# Shaping a minibinder for an Acinetobacter Arc-like protein

The starting design is a 78-residue minibinder that lays two helices against its target, an Arc-like DNA binding domain-containing protein from Acinetobacter.

Target sequence: MSNQTDHTIVRLRVPPELKLKIEKSAEANNRSQSAEMVARLEQAFSQNQNDFNAGYNACMAHMIIAVSKAMSEKGIPWSDVQKTLIEVVDDFHRIANDKKAP

Starting design: GPSREEMERRAMQRMLLSSMDFFLTLLFKRLEKFLPRERFKELAEATLEEMAEQFAEYIPAEDLEALAKKQMKKFFGE

A model of the two together, with the target as the first chain:
């Protein structure tokens, strides 16, 4: 059960078909329609965060390869490539942890 | 509307593009500081070209081109 003293009320216009889905799902989960909608919204925001993390991990591998090849082709010494990539990756991790997907 | 698979693909593409844009901005800010402008521009163009090759299987070419143009405008005003 949630503590209602710190909640706000948000009004939504809901199509009849969606309202029926909410009602059925709330009954199946043995909770109010409000609790059901809140849980579904929380799930949706959590899924967006997981998509961001997946994009982040795939981006990291591919970008490291792309940058390494470009710097090597342009004659940048490997020690400079290594240092630059380490610093960029560290900044990327630090700053990305402060951002959230919508 | 779009299928679930199409929606998931579009979401992945958006996350990749956002992460790429962020990574490139961090990279180019560092390269700008210790490379002459002409050398930095050549490296930036090469990096964006390699980036497009690395992501060609996952992201439409038009979105990759838009990202590259955005980065070039940001750092070189073109």
């Amino acid at each position: 059960m949630s503590n209602q003293t710190d909640h706000t009320i948000v009004r939504l216009r809901v199509p009849p078909e969606l309202k029926l889905k909410i009602e059925k799902s709330a009954e199946a989960n043995n909770r109010s329609q409000s609790a059901e909608m809140v849980a579904r919204l929380e799930q949706a925001f959590s899924q967006n965060q997981n998509d961001f993390n997946a994009g982040y991990n795939a981006c990291m591998a591919h970008m490291i390869i792309a940058v390494s090849k470009a710097m090597s082709e342009k004659g940048i010494p490997w020690s400079d490539v290594q240092k630059t990539l380490i610093e960029v990756v560290d900044d990327f991790h630090r700053i990305a942890n402060d951002k959230k997907a919508p | 509307g779009p299928s679930r698979e199409e929606m998931e693909r579009r979401a992945m593409q958006r996350m990749l593009l956002s992460s790429m844009d962020f990574f490139l901005t961090l990279l180019f800010k560092r390269l700008e500081k210790f490379l002459p402008r002409e050398r930095f521009k050549e490296l930036a163009e090469a990096t964006l070209e390699e980036m497009a090759e690395q992501f060609a299987e996952y992201i439409p070419a038009e979105d990759l081109e838009a990202l590259a143009k955005k980065q070039m405008k940001k750092f070189f005003g073109e």

On the binder's first helix, F23, L26 and L27 cover a hydrophobic target surface that includes M60, M63, V67, V88 and F92. The second helix runs along the target from H62 to K74. All structures are computed, and each effect comes from comparing predicted interfaces, with nothing measured.

## Round 1: F22T and E50K

Once F22T and E50K are in the sequence, predicted affinity is much higher. Binder E50 pairs with target K69 but lies near the like-charged E73; lysine instead forms a salt bridge with E73 and also touches A70. Threonine at binder position 22 retains phenylalanine's contacts with target F92 and I95. Relieving repulsion plausibly helps, although neither substitution is tested alone. Both enter the working design.

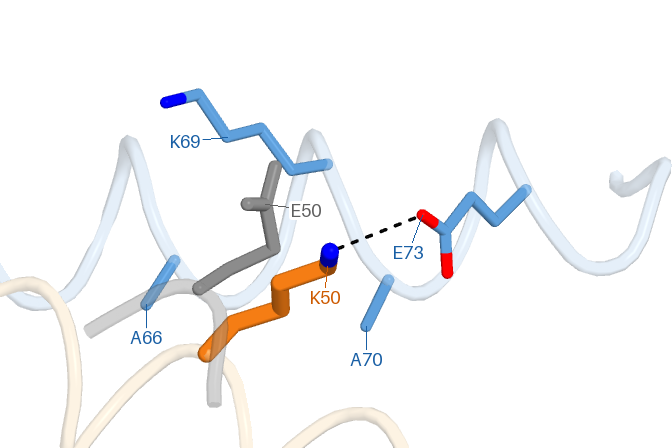
E50K is shown with the old side chain in gray, the new in orange, and target A66, K69, A70 and E73 in blue. Only one of the repeated predictions is pictured each time, with dashes for its possible hydrogen bonds; the text follows the consensus of the predictions, so the two can differ.

## Round 2: R30H

Should R30H be adopted, the target is expected to be held about equally tightly. Histidine still rests against target E87 but loses arginine's salt bridges to E87 and D91, suggesting that these add little. The working design keeps R30.

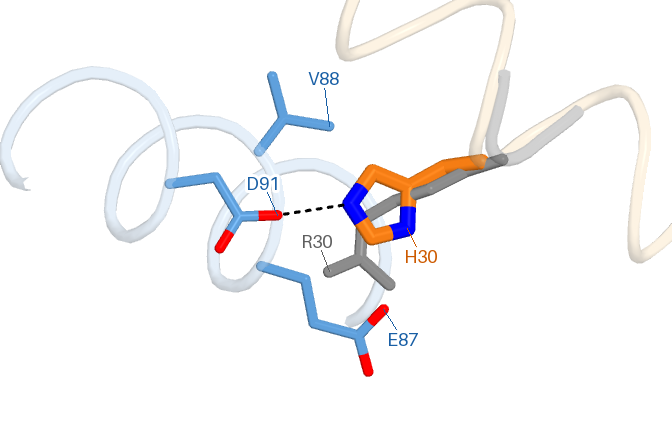
R30H is shown beside target E87, V88 and D91.

## Round 3: T47Y and M51W

Following T47Y and M51W, the modelled complex shows severely impaired binding. On the second helix, T47 grazes target V67 and A70, while M51 lies against M63 and A66. Large rings may crowd this space, but the variant cannot be placed reliably, so the cause is uncertain. Neither is kept.

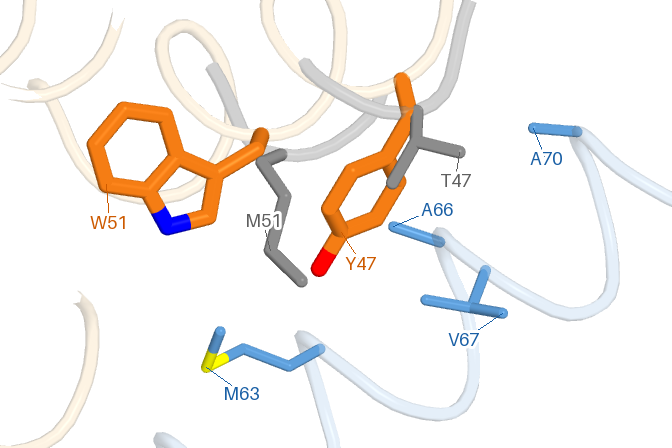
T47Y and M51W appear with target M63, A66, V67 and A70.

## Round 4: L26I and R39Q

The predicted consequence of L26I and R39Q is essentially preserved binding. Isoleucine keeps leucine's contacts with target D91, F92 and I95 and adds V88, while glutamine gives up arginine's hydrogen bond to the target K74 backbone. The effects may be small or may cancel, and the working design is unchanged.

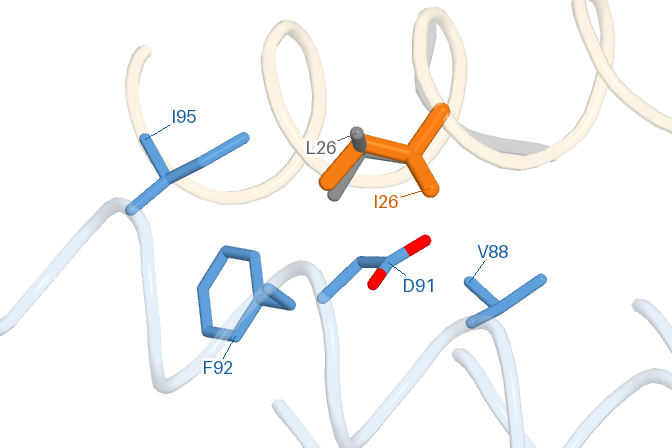
L26I is drawn with target V88, D91, F92 and I95.

## Round 5: Q54Y and F55W

Binding is evaluated for Q54Y and F55W, which are predicted to hurt it greatly. Tyrosine preserves glutamine's hydrogen bond to target H62 but loses I65 and A66. Tryptophan only brushes target C59 and M63, where phenylalanine sits against both and H62. The larger rings seem to fit poorly, and the pair is dropped.

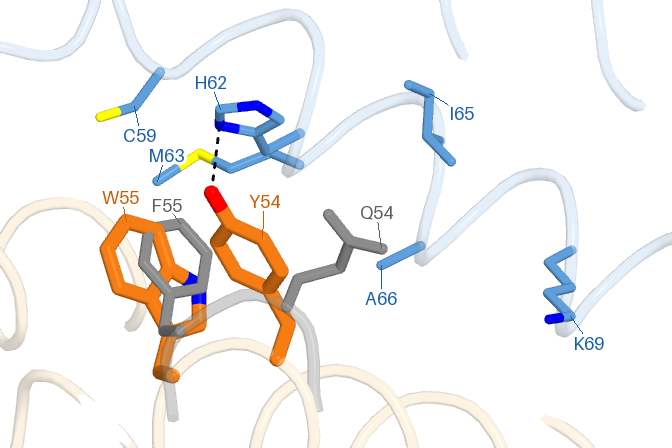
Q54Y and F55W appear with target C59, H62, M63, I65 and A66.

## Round 6: L43R

With L43R in the sequence, computed affinity is far lower. Binder L43 nestles against target A70, M71 and K74, whereas the arginine variant has no dependable predicted arrangement. A charge is probably unwelcome in this largely nonpolar contact, so leucine stays.

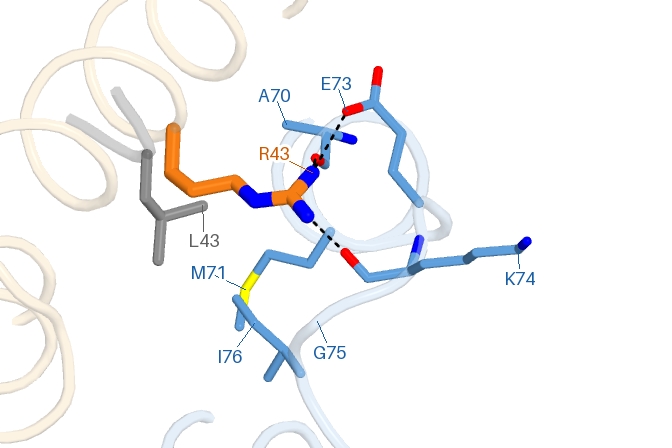
L43R is shown near target A70, M71, K74 and I76.

## Round 7: S19M

Should S19M be adopted, the target is predicted to be held more tightly. In the working design, this first-helix serine touches only target F92. Methionine also reaches Y56 and C59, and its flexible, nonpolar chain likely fills space that serine leaves open. S19M is carried forward.

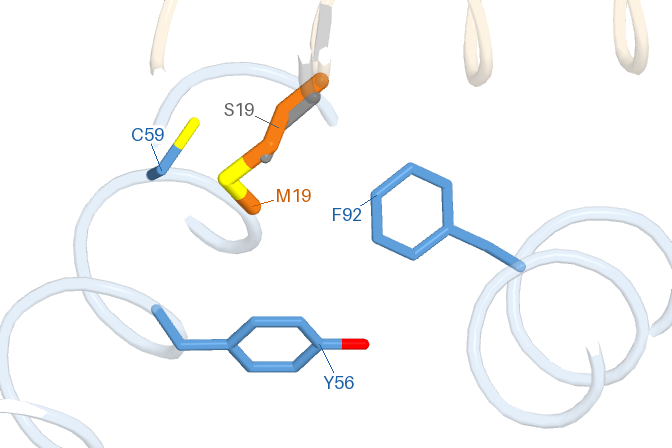
S19M is drawn among target Y56, C59 and F92.

## Round 8: M19Y and T47F

Following M19Y and T47F, the complex shows much poorer predicted binding. Tyrosine adds target F52 and G55 to methionine's contacts, and phenylalanine presses on M63, A66, V67 and A70, where threonine makes only glancing contact. Binder M20 and M51 lose contact with target M63 and A66, respectively, hinting at crowding, but the contacts alone do not explain so large a decline. Both substitutions are discarded.

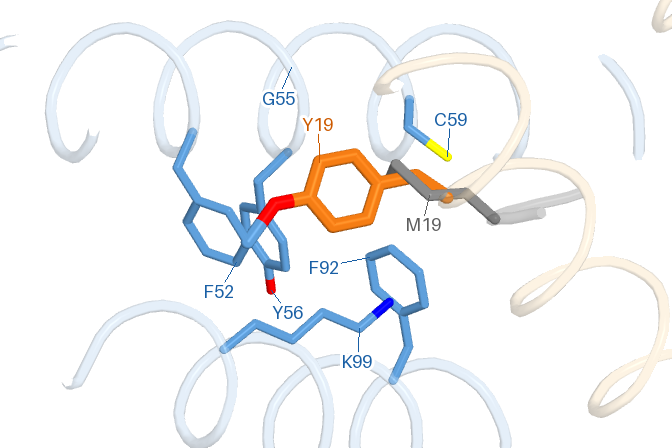
M19Y appears with target F52, G55, Y56, C59 and F92.

## Round 9: F23P and A46T

The computed consequence of F23P and A46T is greatly weakened binding. Binder F23 sits among target M60, M63, V88 and F92, and A46 touches target K74. The variant yields no trustworthy complex. Proline, which removes the ring and tends to disrupt helices, is the likelier cause, though it is not tested separately. Neither is retained.

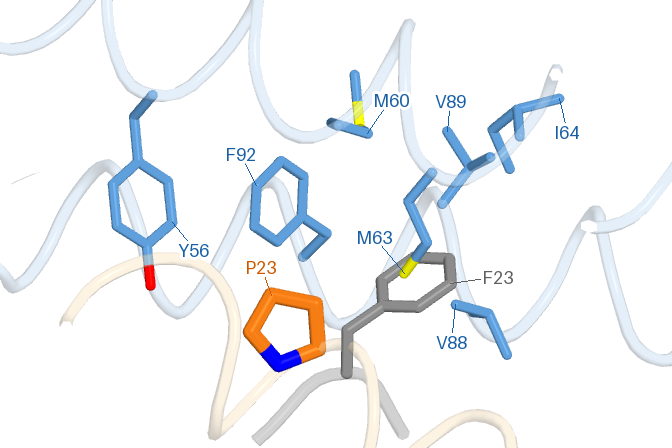
F23P is shown with target M60, M63, V88 and F92.

## Round 10: Y58L

Y58L is predicted neither to help nor to hurt binding appreciably. This second-helix tyrosine only skims target H62, and leucine finds no lasting partner, so the position appears peripheral. Y58 remains.

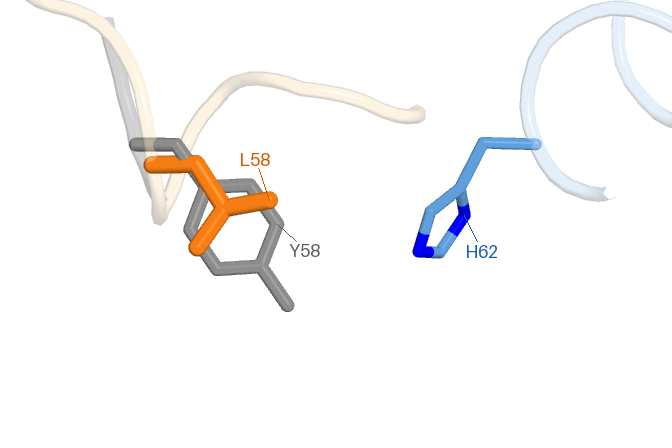
Y58L is drawn beside target H62.

## Round 11: M19V and A46Y

Once M19V and A46Y are present, expected affinity is lower. Valine touches the same target residues as methionine, Y56, C59 and F92, but is shorter and less suited to a helix. Tyrosine extends beyond alanine's contact with target K74 to A70 and E73, hydrogen bonding to the latter. Meanwhile, binder F23 loses target F92, and binder K50 loses A66 and K69. These losses may outweigh the gains, and the pair is set aside.

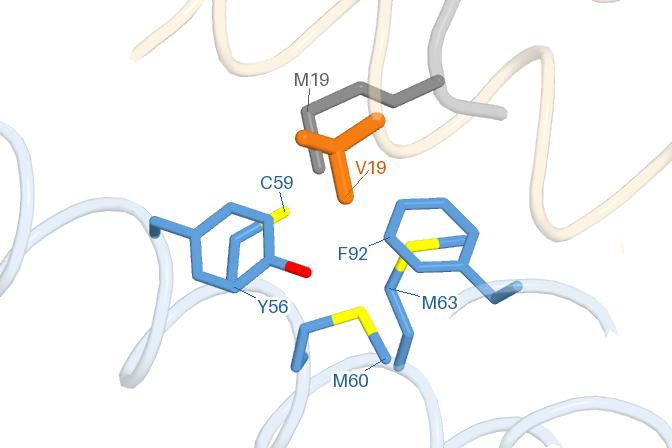
M19V appears with target Y56, C59, M60, M63 and F92.

## Round 12: L26P

Should L26P be adopted, the target is expected to be held more weakly. Leucine contacts target D91, F92 and I95, whereas proline keeps only D91. Lost hydrophobic packing and strain in the first helix could both contribute, and L26 stays.

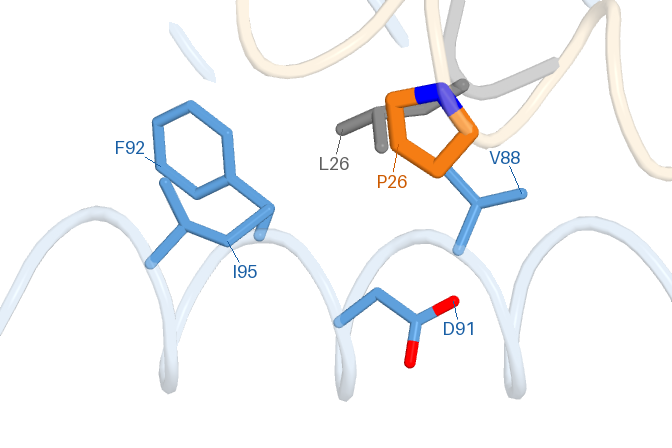
L26P is shown near target V88, D91, F92 and I95.

## Round 13: R30K

Following R30K, the modelled complex shows practically unchanged binding. Lysine keeps the salt bridge to target E87, loses the one to D91 and touches V88. The D91 pairing again looks dispensable, and the substitution is not taken up.

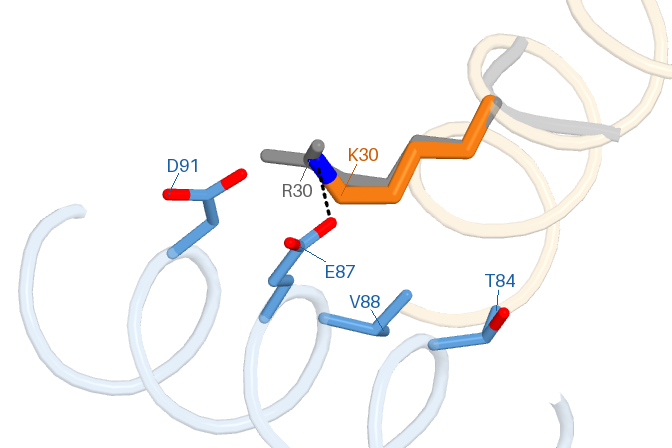
R30K is drawn with target T84, E87, V88 and D91.

## Round 14: R30K and R39V

The expected consequence of R30K with R39V is roughly preserved binding. Here lysine bridges to both target E87 and D91, as arginine does. Valine loses the hydrogen bond from binder R39 to the target K74 backbone, which, as in round 4, seems to matter little. The working design keeps both arginines.

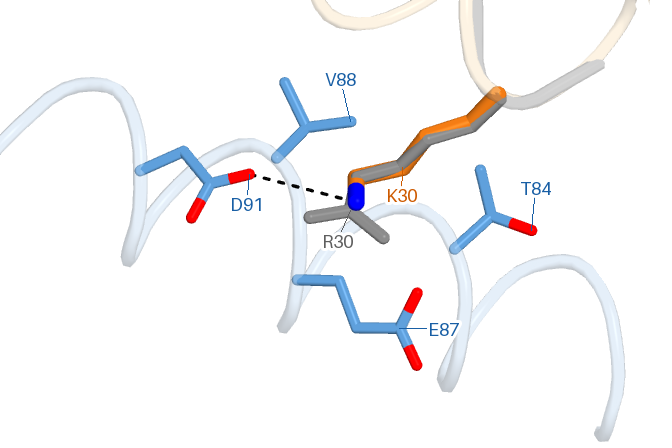
R30K appears beside target T84, E87, V88 and D91.

## Round 15: R30E and E42D

Binding is computed for R30E and E42D, which leave it about the same. Glutamate replaces the salt bridges to target E87 and D91 with like charges in proximity, and touches V88. Aspartate forms a salt bridge with target K74, which binder E42 scarcely reaches. This gain may offset the repulsion, or both may be minor. Neither substitution is kept.

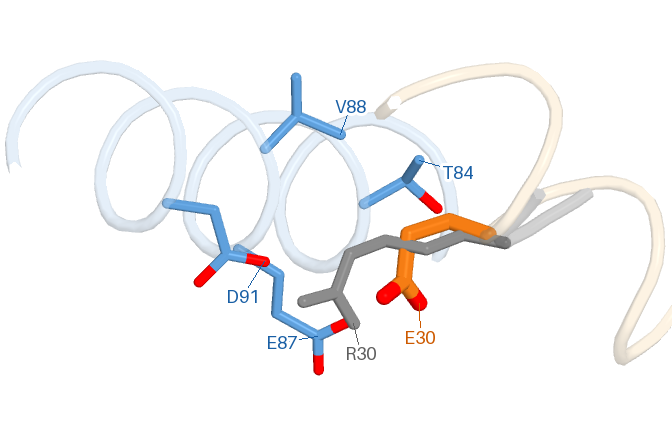
R30E is shown with target T84, E87, V88 and D91.

## Round 16: L16M and A46Y

Once L16M and A46Y are in the sequence, predicted affinity is higher. Methionine, like leucine, rests on target C59. Tyrosine again adds A70 and E73 to alanine's K74 contact and hydrogen bonds to E73, while binder K50 loses its salt bridge there. Binder M19 and F23 gain target M63 and V67, respectively. The contrast with round 11 suggests that the accompanying substitution matters, so tyrosine alone cannot be credited. Both join the working design.

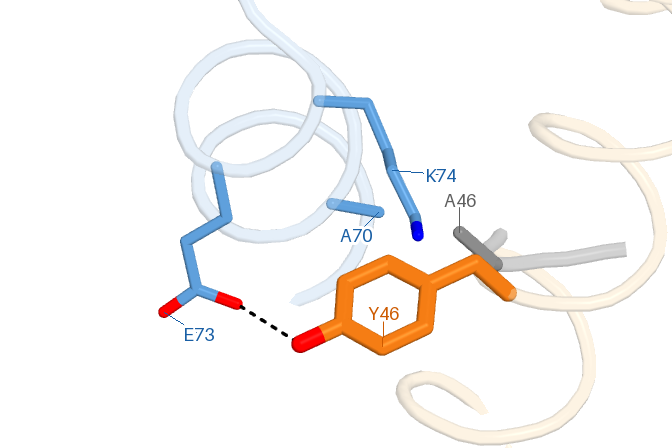
A46Y is drawn against target A70, E73 and K74.

## Round 17: Q54E

Should Q54E be adopted, the target is predicted to be held about as tightly. Glutamate keeps the hydrogen bond to target H62 and the packing against H62 and A66, but loses I65. Its similar shape probably explains the tolerance. Q54 stays.

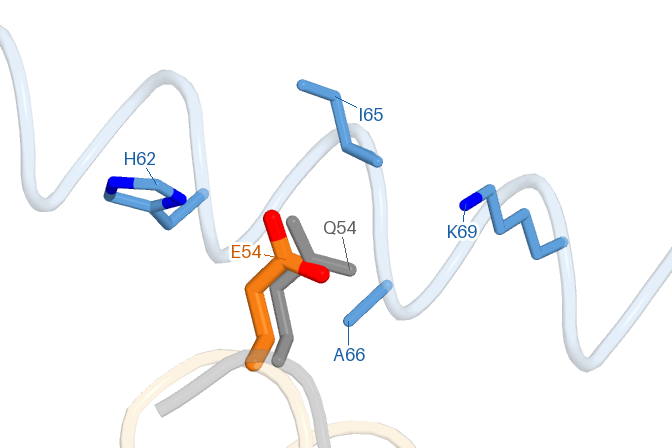
Q54E appears with target H62, I65, A66 and K69.

## The final design and what the target favors

The best design overall is the working design from round 16, carrying L16M, S19M, F22T, A46Y and E50K. It is predicted to bind far better than the start, and its interface is modelled with confidence.

Final design: GPSREEMERRAMQRMMLSMMDTFLTLLFKRLEKFLPRERFKELAEYTLEKMAEQFAEYIPAEDLEALAKKQMKKFFGE

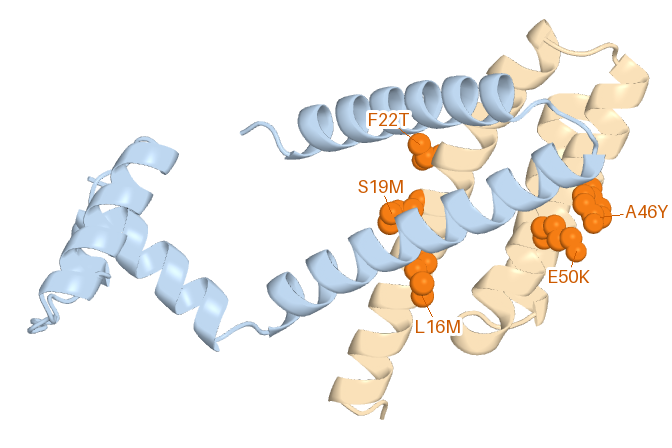
The final complex is shown with the target in pale blue, the binder in pale orange, and side chains that differ from the start as orange spheres.

The predictions favor a nonpolar first-helix face, with binder M19, F23 and L26 covering the target surface around Y56, M63, V88 and F92. Methionine at position 19 is the only gain traced to a single substitution. On the second helix, they favor leucine at 43, with tyrosine at 46 and lysine at 50 near target A70 and E73, although these last two are supported only alongside M16 and T22, respectively.

Binder positions 30, 39 and 58 tolerate the replacements tried, and position 54 accepts glutamine or glutamate. The predictions argue against proline in the first helix, arginine at 43, and the paired substitutions that put larger aromatic rings at 19, 47, 51, 54 or 55. This target appears to want intact helices whose side chains fill its hydrophobic surface without crowding it.